The target was an S1C family serine protease from Staphylococcus, possibly a single domain of the full protein.

Target sequence: MLAEELEKKGEIQYPNTGIGIKNVSDLLPYERNLLKVPEDVQNGIVVEKLKENGLGKKSGLKIGDVVVELDSKSIQNNLQYRQIIFNHRQDLKTLSAKIYREGKSQEIKIKLK

The site combined a helical stretch (D26, P29, Y30, E31, L34, L35) with strand residues (K22, V46, V47, E48, G64) and loop residues (L27, L28, I63). The binder was an antibody Fv, numbered sequentially along each chain. Below, its residues are marked heavy or light, and unmarked residues belong to the target.

Starting design: VH: DVQLQESGPGLVKPSQSLSLTCSVTGYEINPFLMDNWIRQFPGNKLEWMGYILSDGDIRYNPSLKNRVSITRDTSKNQFFLKLNSVTAEDTARYYCTRTILDNDYWGQGTLVTVSA VL: DIVMTQSQKFMSTSVGDRVSITCKASQNVRKYLAWYQQKPGQSPKLLIYSASTRHTGVPDRFTGSGSGTDFTLTINNMKSEDLADYFCQQFNSVPFTFGAGTKLELK

Modelled complex:
């Protein structure tokens, strides 16, 4: 997939959601405990940053949310997350996400526009 | 930008208590927060003293033999160190730190000397 | 407590060299290992976390490797600004212990 390379060259527009992410697999033991990440959740992404007026925050995400599914696809890492966002760069479709917040699963709709 | 500044007395008499304040600037509401006290002895040895997490969990280095307490005032974005029954062996540069995932913030450190 | 051992207290090096600083844990710390650089009169600065991930702004000549008990910080193409003390710290379990440090010096 060339999306990241093409974006760096400035040749295509990538949706700017204002969401900074980190891999769940990179969390330290105390961070997993703080976020109450379910023991069986080994992969996914964690929301580490949200722009104050960004689409991520407006969509109801919070720092600490663990995203495990996006657009009905399992999320293993930040690359897969970015690929799904990139795949909707033209239609800017609102994407359903399954997240964990305080150890409880819920659905969040992430706006791309 | 998060910035940390230690403050407190630089000289403490043996058997008394050492009390330090870490003042944090830069607004941060974050579930990942780990606030630490770390000291560096003459000769450069570093010792982690304890933390307070964003959920209020507190853990201390057992080497301090229950002499240490860490507290927080979230309304002032400050956290505190108290070390009881100090001796000359507690002479060190004391750092406060704040860790938020892969972001790591250190104060400049404050020298505390324990002397009669 | 997990003891972190940096077997070399001092290492002599030259500008342009490849330098490897080791850190050994007395117990398995998985990948939960950080490296810090400290220059005289300054607080420690995070270089590497999770054993191999460079902190933002750290030059790519710094690389971390290892897992479990044996860890290495490698500096490729050593520069004069890299002369400093280097410390490892484990985050596997409390207390979060440090190595005793390795000082890089010019030959």
């Amino acid at each position: 997939m060339l999306a990241e390379e093409l974006e760096k060259k400035g040749e295509i527009q990538y949706p700017n959601t204002g969401i900074g992410i980190k891999n769940v697999s990179d969390l330290l033991p105390y961070e997993r405990n703080l976020l109450k990440v379910p023991e069986d959740v080994q992969n996914g992404i964690v929301v580490e940053k949200l722009k104050e007026n960004g689409l991520g925050k407006k969509s109801g995400l919070k720092i600490g949310d663990v995203v495990v599914e996006l657009d009905s696809k399992s999320i293993q890492n930040n690359l897969q997350y970015r690929q799904i966002i990139f795949n909707h760069r033209q239609d800017l479709k609102t994407l359903s996400a399954k997240i964990y917040r305080e150890g409880k699963s819920q659905e969040i709709k992430i706006k791309l526009k | 930008d998060v910035q940390l500044q230690e403050s407190g007395p630089g000289l403490v008499k043996p058997s008394q208590s050492l009390s330090l304040t870490c003042s944090v600037t830069g607004y941060e509401i974050n579930p990942f927060l780990m606030d630490n006290w770390i000291r560096q002895f003459p000769g450069n040895k570093l010792e982690w003293m304890g933390y307070i997490l964003s959920d209020g969990d507190i853990r201390y280095n057992p080497s301090l033999k229950n002499r240490v307490s860490i507290t927080r005032d979230t309304s002032k974005n400050q956290f505190f160190l108290k070390l009881n029954s100090v001796t000359a062996e507690d002479t060190a540069r004391y750092y406060c730190t704040r860790t938020i995932l892969d972001n790591d913030y250190w104060g400049q450190g404050t020298l505390v000397t324990v002397s009669a | 407590d997990i003891v972190m051992t940096q077997s070399q207290k001092f290492m002599s090096t030259s500008v342009g060299d490849r330098v490897s600083i080791t850190c050994k844990a007395s117990q398995n710390v998985r990948k939960y290992l950080a490296w810090y650089q400290q220059k005289p009169g300054q607080s420690p600065k995070l270089l590497i976390y999770s054993a191999s991930t460079r902190h933002t702004g750290v030059p790519d000549r710094f690389t971390g490797s290892g897992s479990g008990t044996d860890f290495t910080l490698t500096i490729n193409n050593m520069k004069s600004e890299d002369l400093a003390d280097y410390f490892c710290q484990q985050f596997n379990s409390v207390p979060f212990t440090f190595g005793a440090g390795t000082k890089l010096e010019l030959k």

All structures and binding effects described here were computed, and experiments would be needed to confirm them. Each step mutated the working design, the best found up to that point, and was compared with it.

The first step combined heavy P31V in CDR-H1 with heavy D55E in CDR-H2. The proline had rested against L35 and I63, and the aspartate against L34. The variant ranked worse and was set aside. It could not be placed reliably on the target, so its contacts were unknown. A less rigid loop or a longer acidic side chain may have disturbed the fit.

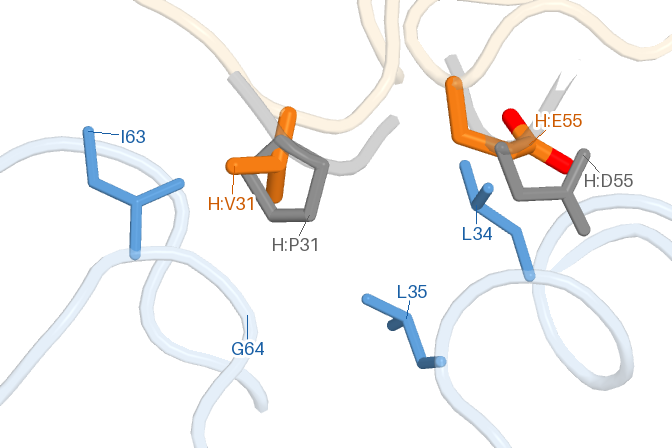
Heavy P31V and D55E near target L34, L35, I63 and G64, with old side chains gray, new ones orange and target residues blue. The close-ups each come from a single predicted structure, whose polar contacts are dashed; a bond that most other predictions lack is treated as absent in the text.

Light Y32H, in CDR-L1, replaced a tyrosine that lay against L28 and P29. This mutation was predicted to stabilize the complex and entered the working design. Histidine touched the same residues. Its smaller ring may have fitted this edge of the site more comfortably, although the contacts alone did not explain the gain.

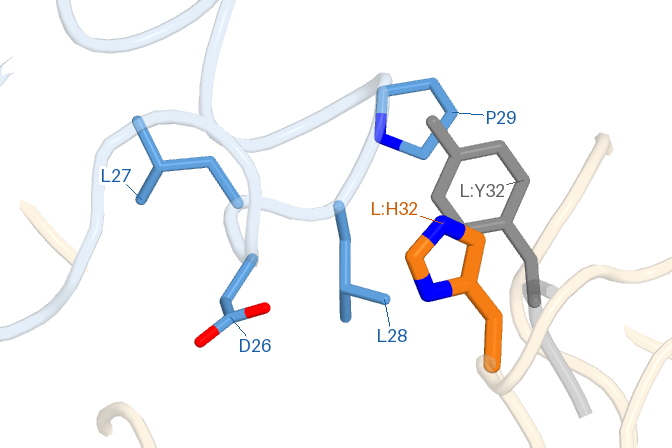
Light Y32H beside target D26, L27, L28 and P29.

The next step paired heavy F32G in CDR-H1 with heavy Y51F in CDR-H2. The phenylalanine had covered L35, I63 and G64, while the tyrosine only grazed Y30. By the model, the variant was far less likely to bind, and it was dropped. No dependable binding arrangement emerged. Glycine would leave a hydrophobic patch uncovered and loosen the loop, but the lost tyrosine hydroxyl could also have mattered.

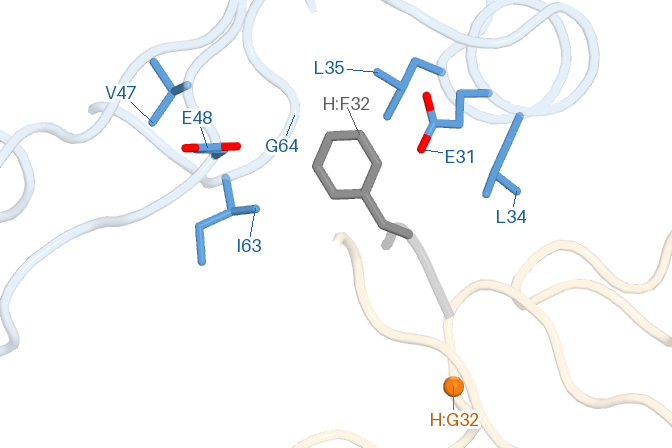
Heavy F32G, overlaid on the earlier design's pose, near target E31, L34, L35, I63 and G64.

Heavy L101F changed a CDR-H3 leucine that, in the working design, packed against E48. Predicted binding was stronger, and the mutation was kept. Phenylalanine retained E48 and also reached L35. Nearby, heavy F32 gained contact with L34 and heavy D102 with K22. The larger ring probably filled more of the space between the target's helix and strand, settling its neighbors as well.

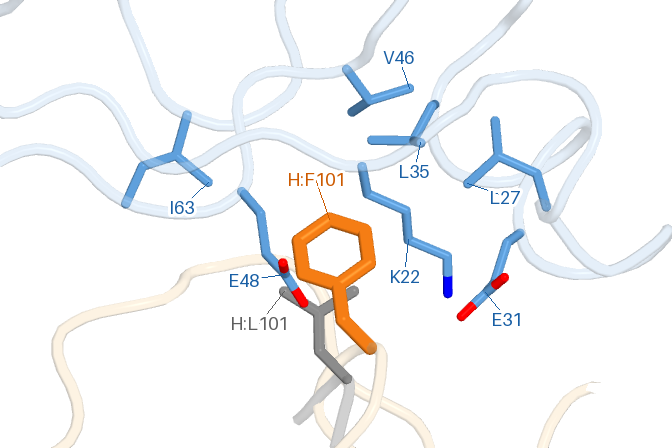
Heavy L101F among target K22, L27, E31, L35, V46 and E48.

Heavy L33K in CDR-H1 was then tested with heavy F101H. The leucine had made only marginal contact with L34, whereas the phenylalanine met L35 and E48. The pair was predicted to destabilize the complex greatly and was discarded. Lysine stayed marginal, and histidine formed hydrogen bonds to K22 and E48 but left L35. Heavy P31 gained L35 and heavy F32 exchanged L34 for E31, while heavy D102 lost its salt bridge to K22. The new hydrogen bonds may have been poor compensation for that charge pair and the nonpolar packing, though an effect of the lysine could not be excluded.

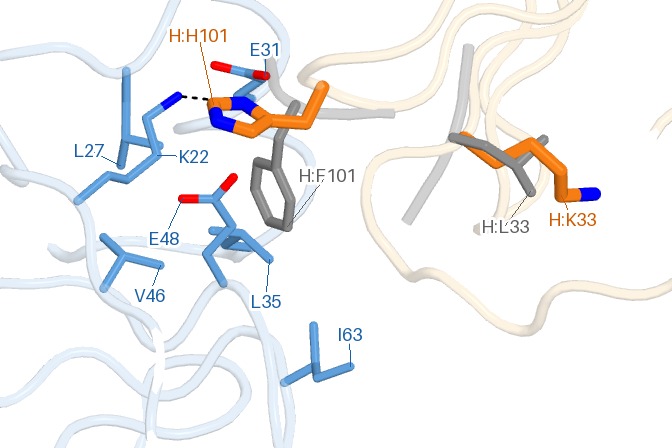
Heavy F101H and L33K, with target K22, E31, L35, V46 and E48.

Another step joined heavy Y51F to light S50I in CDR-L2. The original residues had just brushed Y30 and D26, respectively. This variant ranked far worse and was not retained. Heavy F51 had no persistent target contact, and light I50 still only skimmed D26. Such small contact changes did not account for the size of the loss. Both mutations removed a hydroxyl, and heavy Y51F had now appeared in two poor variants, but never alone.

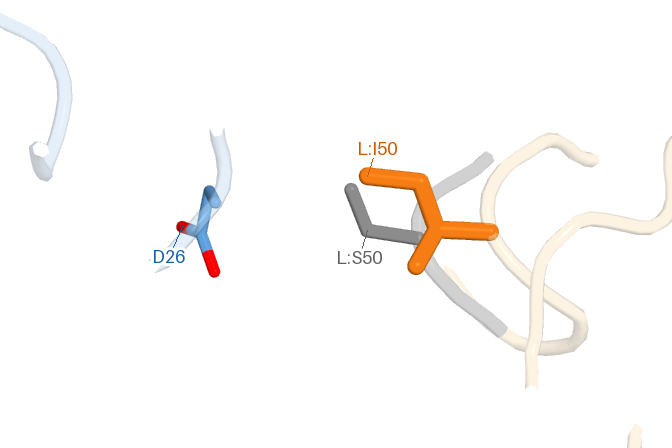
Light S50I beside target D26.

Heavy D55N removed the charge from the aspartate lying against L34. The change was predicted to be harmful, so aspartate stayed. Asparagine packed against L34 as before, leaving no visible cause at the interface. The carboxylate may have supported the CDR-H2 turn or contributed longer-range electrostatic attraction.

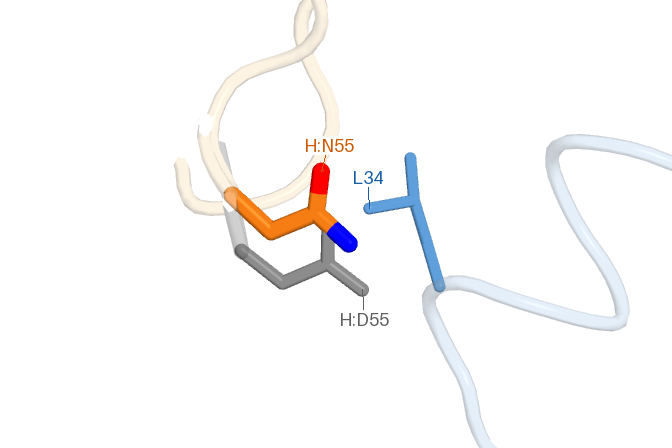
Heavy D55N against target L34.

Light N92D introduced a charge in CDR-L3, where the asparagine had lightly touched P29. Predicted binding was essentially unchanged, and the working design remained as it was. Aspartate made the same faint contact, consistent with an exposed position at the rim of the interface.

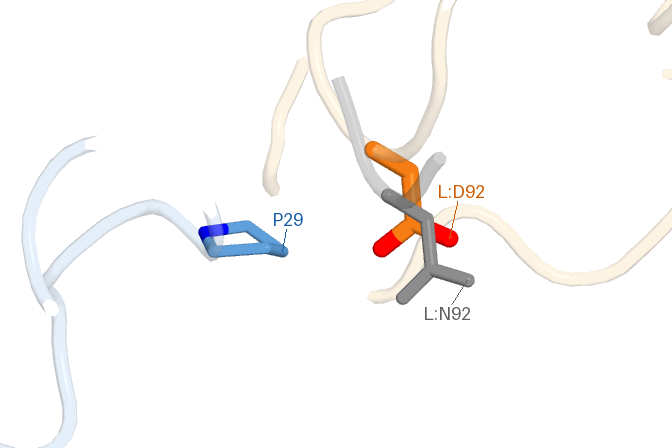
Light N92D near target P29.

Light V94T, also in CDR-L3, replaced a valine with no lasting contact with the target. It was predicted to be harmless but offered no gain and was not adopted. Threonine also stayed clear of the target, so its similar shape and added hydroxyl presumably made little difference.

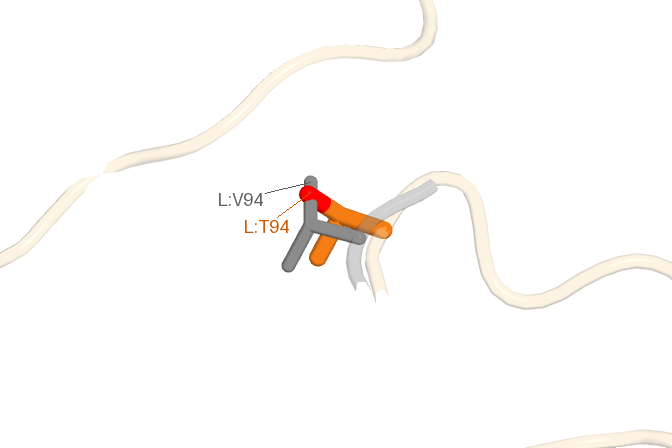
Light V94T, with no target residue close enough to be drawn.

Heavy N103D altered a CDR-H3 asparagine that had not engaged the target consistently. The variant ranked about the same and was not carried forward. Aspartate came just within reach of K49. Although the charges were complementary, the encounter was probably too glancing to matter.

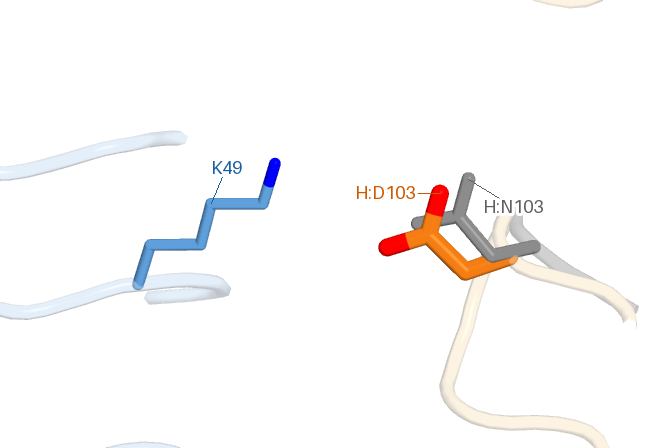
Heavy N103D near target K49.

Light N92R put a long, positive side chain in place of the asparagine at the edge of P29. By the model, binding was about as likely as before, and the mutation was left out. Arginine packed more fully against P29, to no evident benefit. This position therefore appeared to accept either charge.

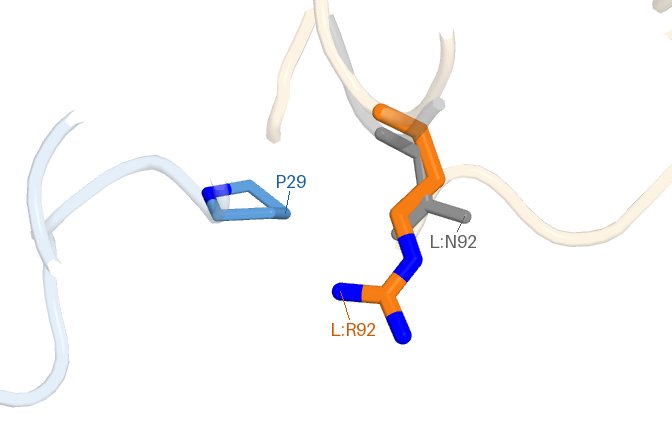
Light N92R beside target P29.

Heavy D102S replaced the CDR-H3 aspartate that packed against K22 and formed a salt bridge with it, while lying close to the like-charged E48. Predicted binding was weaker, and aspartate was retained. Serine lost K22 and only grazed E48. Attraction to the lysine had apparently outweighed any repulsion from the glutamate.

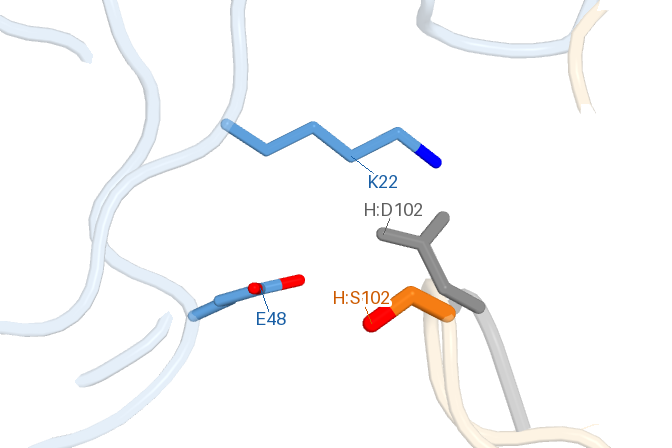
Heavy D102S with target K22 and E48.

Heavy S54L in CDR-H2 was next combined with heavy F101S. The serine had been at the fringe of L34, and the phenylalanine against L35 and E48. Together they were predicted to be very harmful, and neither was kept. Heavy L54 found no steady partner, while heavy S101 hydrogen-bonded to E48 but did not reach L35. Heavy F32 moved from L34 and G64 toward E31, and heavy D102 no longer packed against K22. As with histidine, a polar group at heavy 101 seemed a poor substitute for nonpolar bulk, although the second mutation again left the cause uncertain.

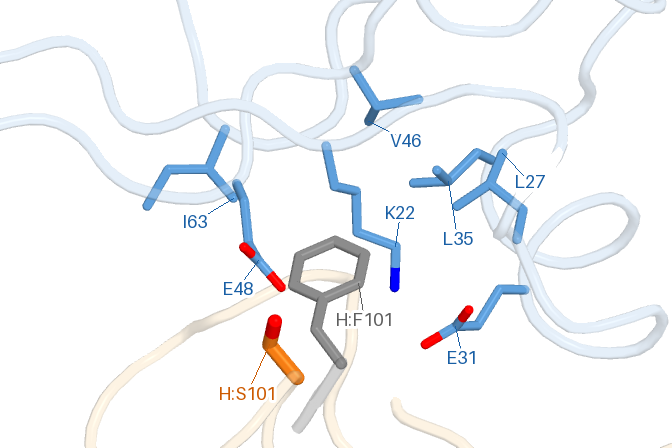
Heavy F101S facing target K22, L27, L35, V46 and E48.

Heavy D55Q and heavy D102N converted two aspartates to amides. The first had contacted L34, and the second had paired with K22 near E48. The variant was much less likely to bind, according to the model, and was rejected. Glutamine still lay against L34, but asparagine made no stable target contact. Losing the salt bridge probably contributed. Since removing either charge had already lowered the ranking, both mutations may have shared in the loss.

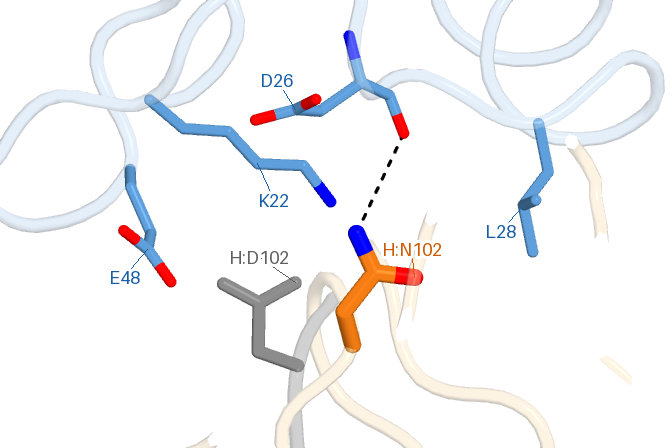
Heavy D102N near target K22, D26, L28 and E48.

Heavy F32V was then paired with light N92D. The phenylalanine had spanned L34, L35, I63 and G64, and the asparagine had barely reached P29. The combination ranked better, and both mutations joined the working design. Valine packed against E31 and L35, while light D92 remained peripheral. Heavy P31 gained contact with L35, and heavy F101 with L27. Because light N92D alone had been neutral, heavy F32V was the likelier source of the gain. A compact hydrophobic side chain may have let its neighbors sit closer while still covering L35, as glycine could not.

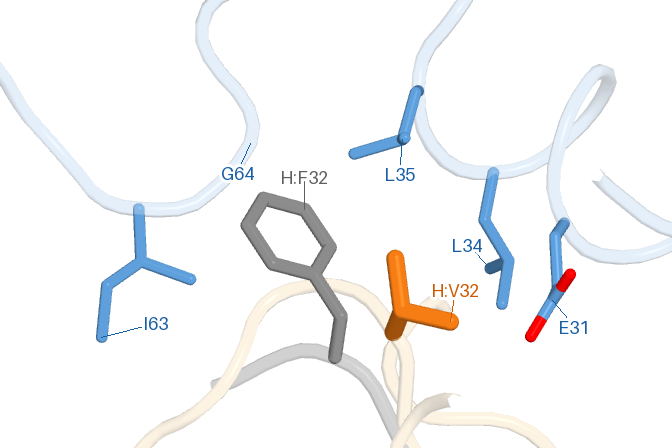
Heavy F32V near target E31, L34, L35, I63 and G64.

Light V29I enlarged a CDR-L1 valine that had no regular contact with the target. The mutation was predicted to be neutral and was not taken up. Isoleucine likewise stayed away from the target. Heavy F101 lost its contact with L27, which suggested that this contact alone carried little weight.

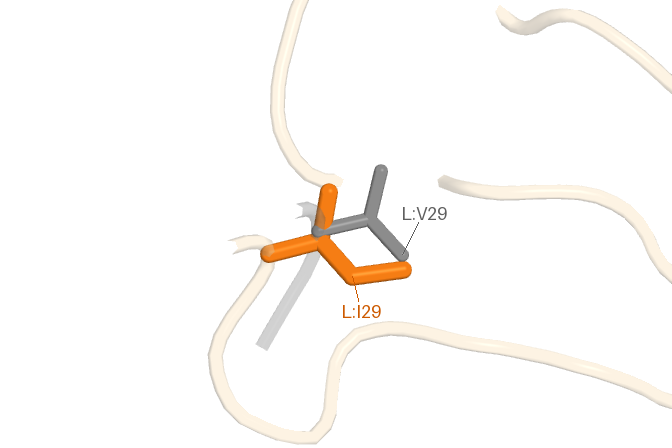
Light V29I, with no target residue within drawing range.

Heavy F101L restored the starting leucine where phenylalanine now contacted L27, L35, V46 and E48. Predicted binding was far weaker, and phenylalanine was kept. Leucine touched only E31 and E48. Heavy P31 lost L35 and I63, and heavy D102 lost its packing against K22. Light S50 gained contact with D26, including a hydrogen bond to its backbone, but this evidently did not compensate. As a single mutation, it suggested that hydrophobicity at heavy 101 was insufficient without the size or flat shape of the ring.

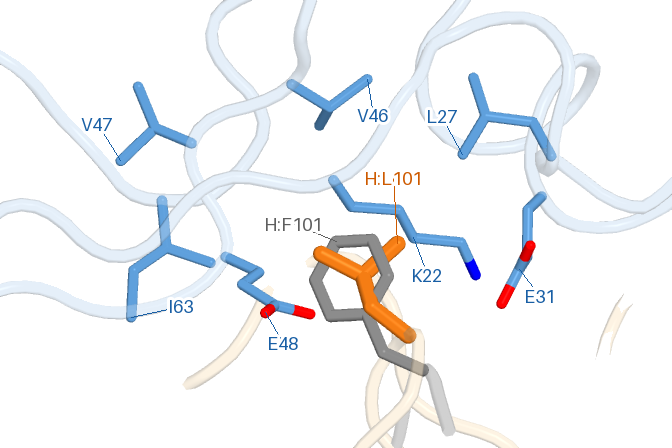
Heavy F101L among target K22, L27, E31, V46, E48 and I63.

The best design carried heavy F32V and L101F together with light Y32H and N92D. It ranked far better than the starting design, and its interface was predicted with confidence.

Final design: VH: DVQLQESGPGLVKPSQSLSLTCSVTGYEINPVLMDNWIRQFPGNKLEWMGYILSDGDIRYNPSLKNRVSITRDTSKNQFFLKLNSVTAEDTARYYCTRTIFDNDYWGQGTLVTVSA VL: DIVMTQSQKFMSTSVGDRVSITCKASQNVRKHLAWYQQKPGQSPKLLIYSASTRHTGVPDRFTGSGSGTDFTLTINNMKSEDLADYFCQQFDSVPFTFGAGTKLELK

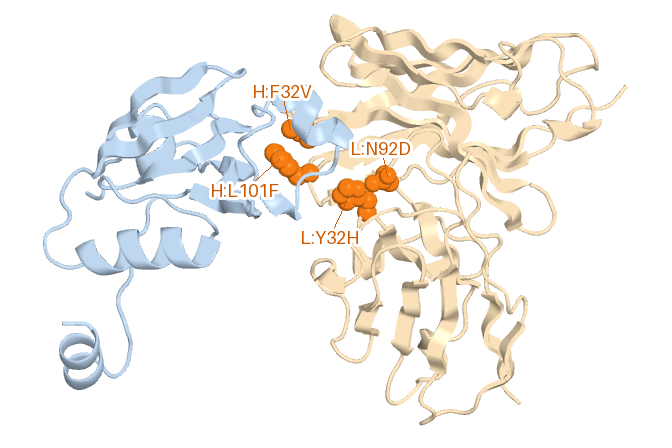
The final complex, with the target pale blue, the binder pale orange and side chains that differ from the start as orange spheres.

Overall, the predictions favored a large, nonpolar ring at heavy 101, set against L27, L35, V46 and E48, and an aspartate at heavy 102 to pair with K22. In CDR-H1 they favored a compact valine at heavy 32 on E31 and L35, next to heavy P31 on L35 and I63. Aspartate was preferred at heavy 55, against L34, and histidine over tyrosine at light 32, against L28 and P29. Heavy M34 on Y30, heavy L53 on Y30 and L34, and light F91 on L28 completed the modelled hydrophobic contacts, but were never varied. Light 29, 92 and 94 and heavy 103 tolerated the substitutions tried.

The predictions argued most clearly against shrinking heavy 101 or removing the charge at heavy 55 or 102. Polar residues at heavy 101, glycine at heavy 32 and heavy Y51F also appeared unfavorable, though only in combination with other mutations. In these models, well-fitted nonpolar packing and the salt bridge to K22 served this target better than added hydrogen bonds.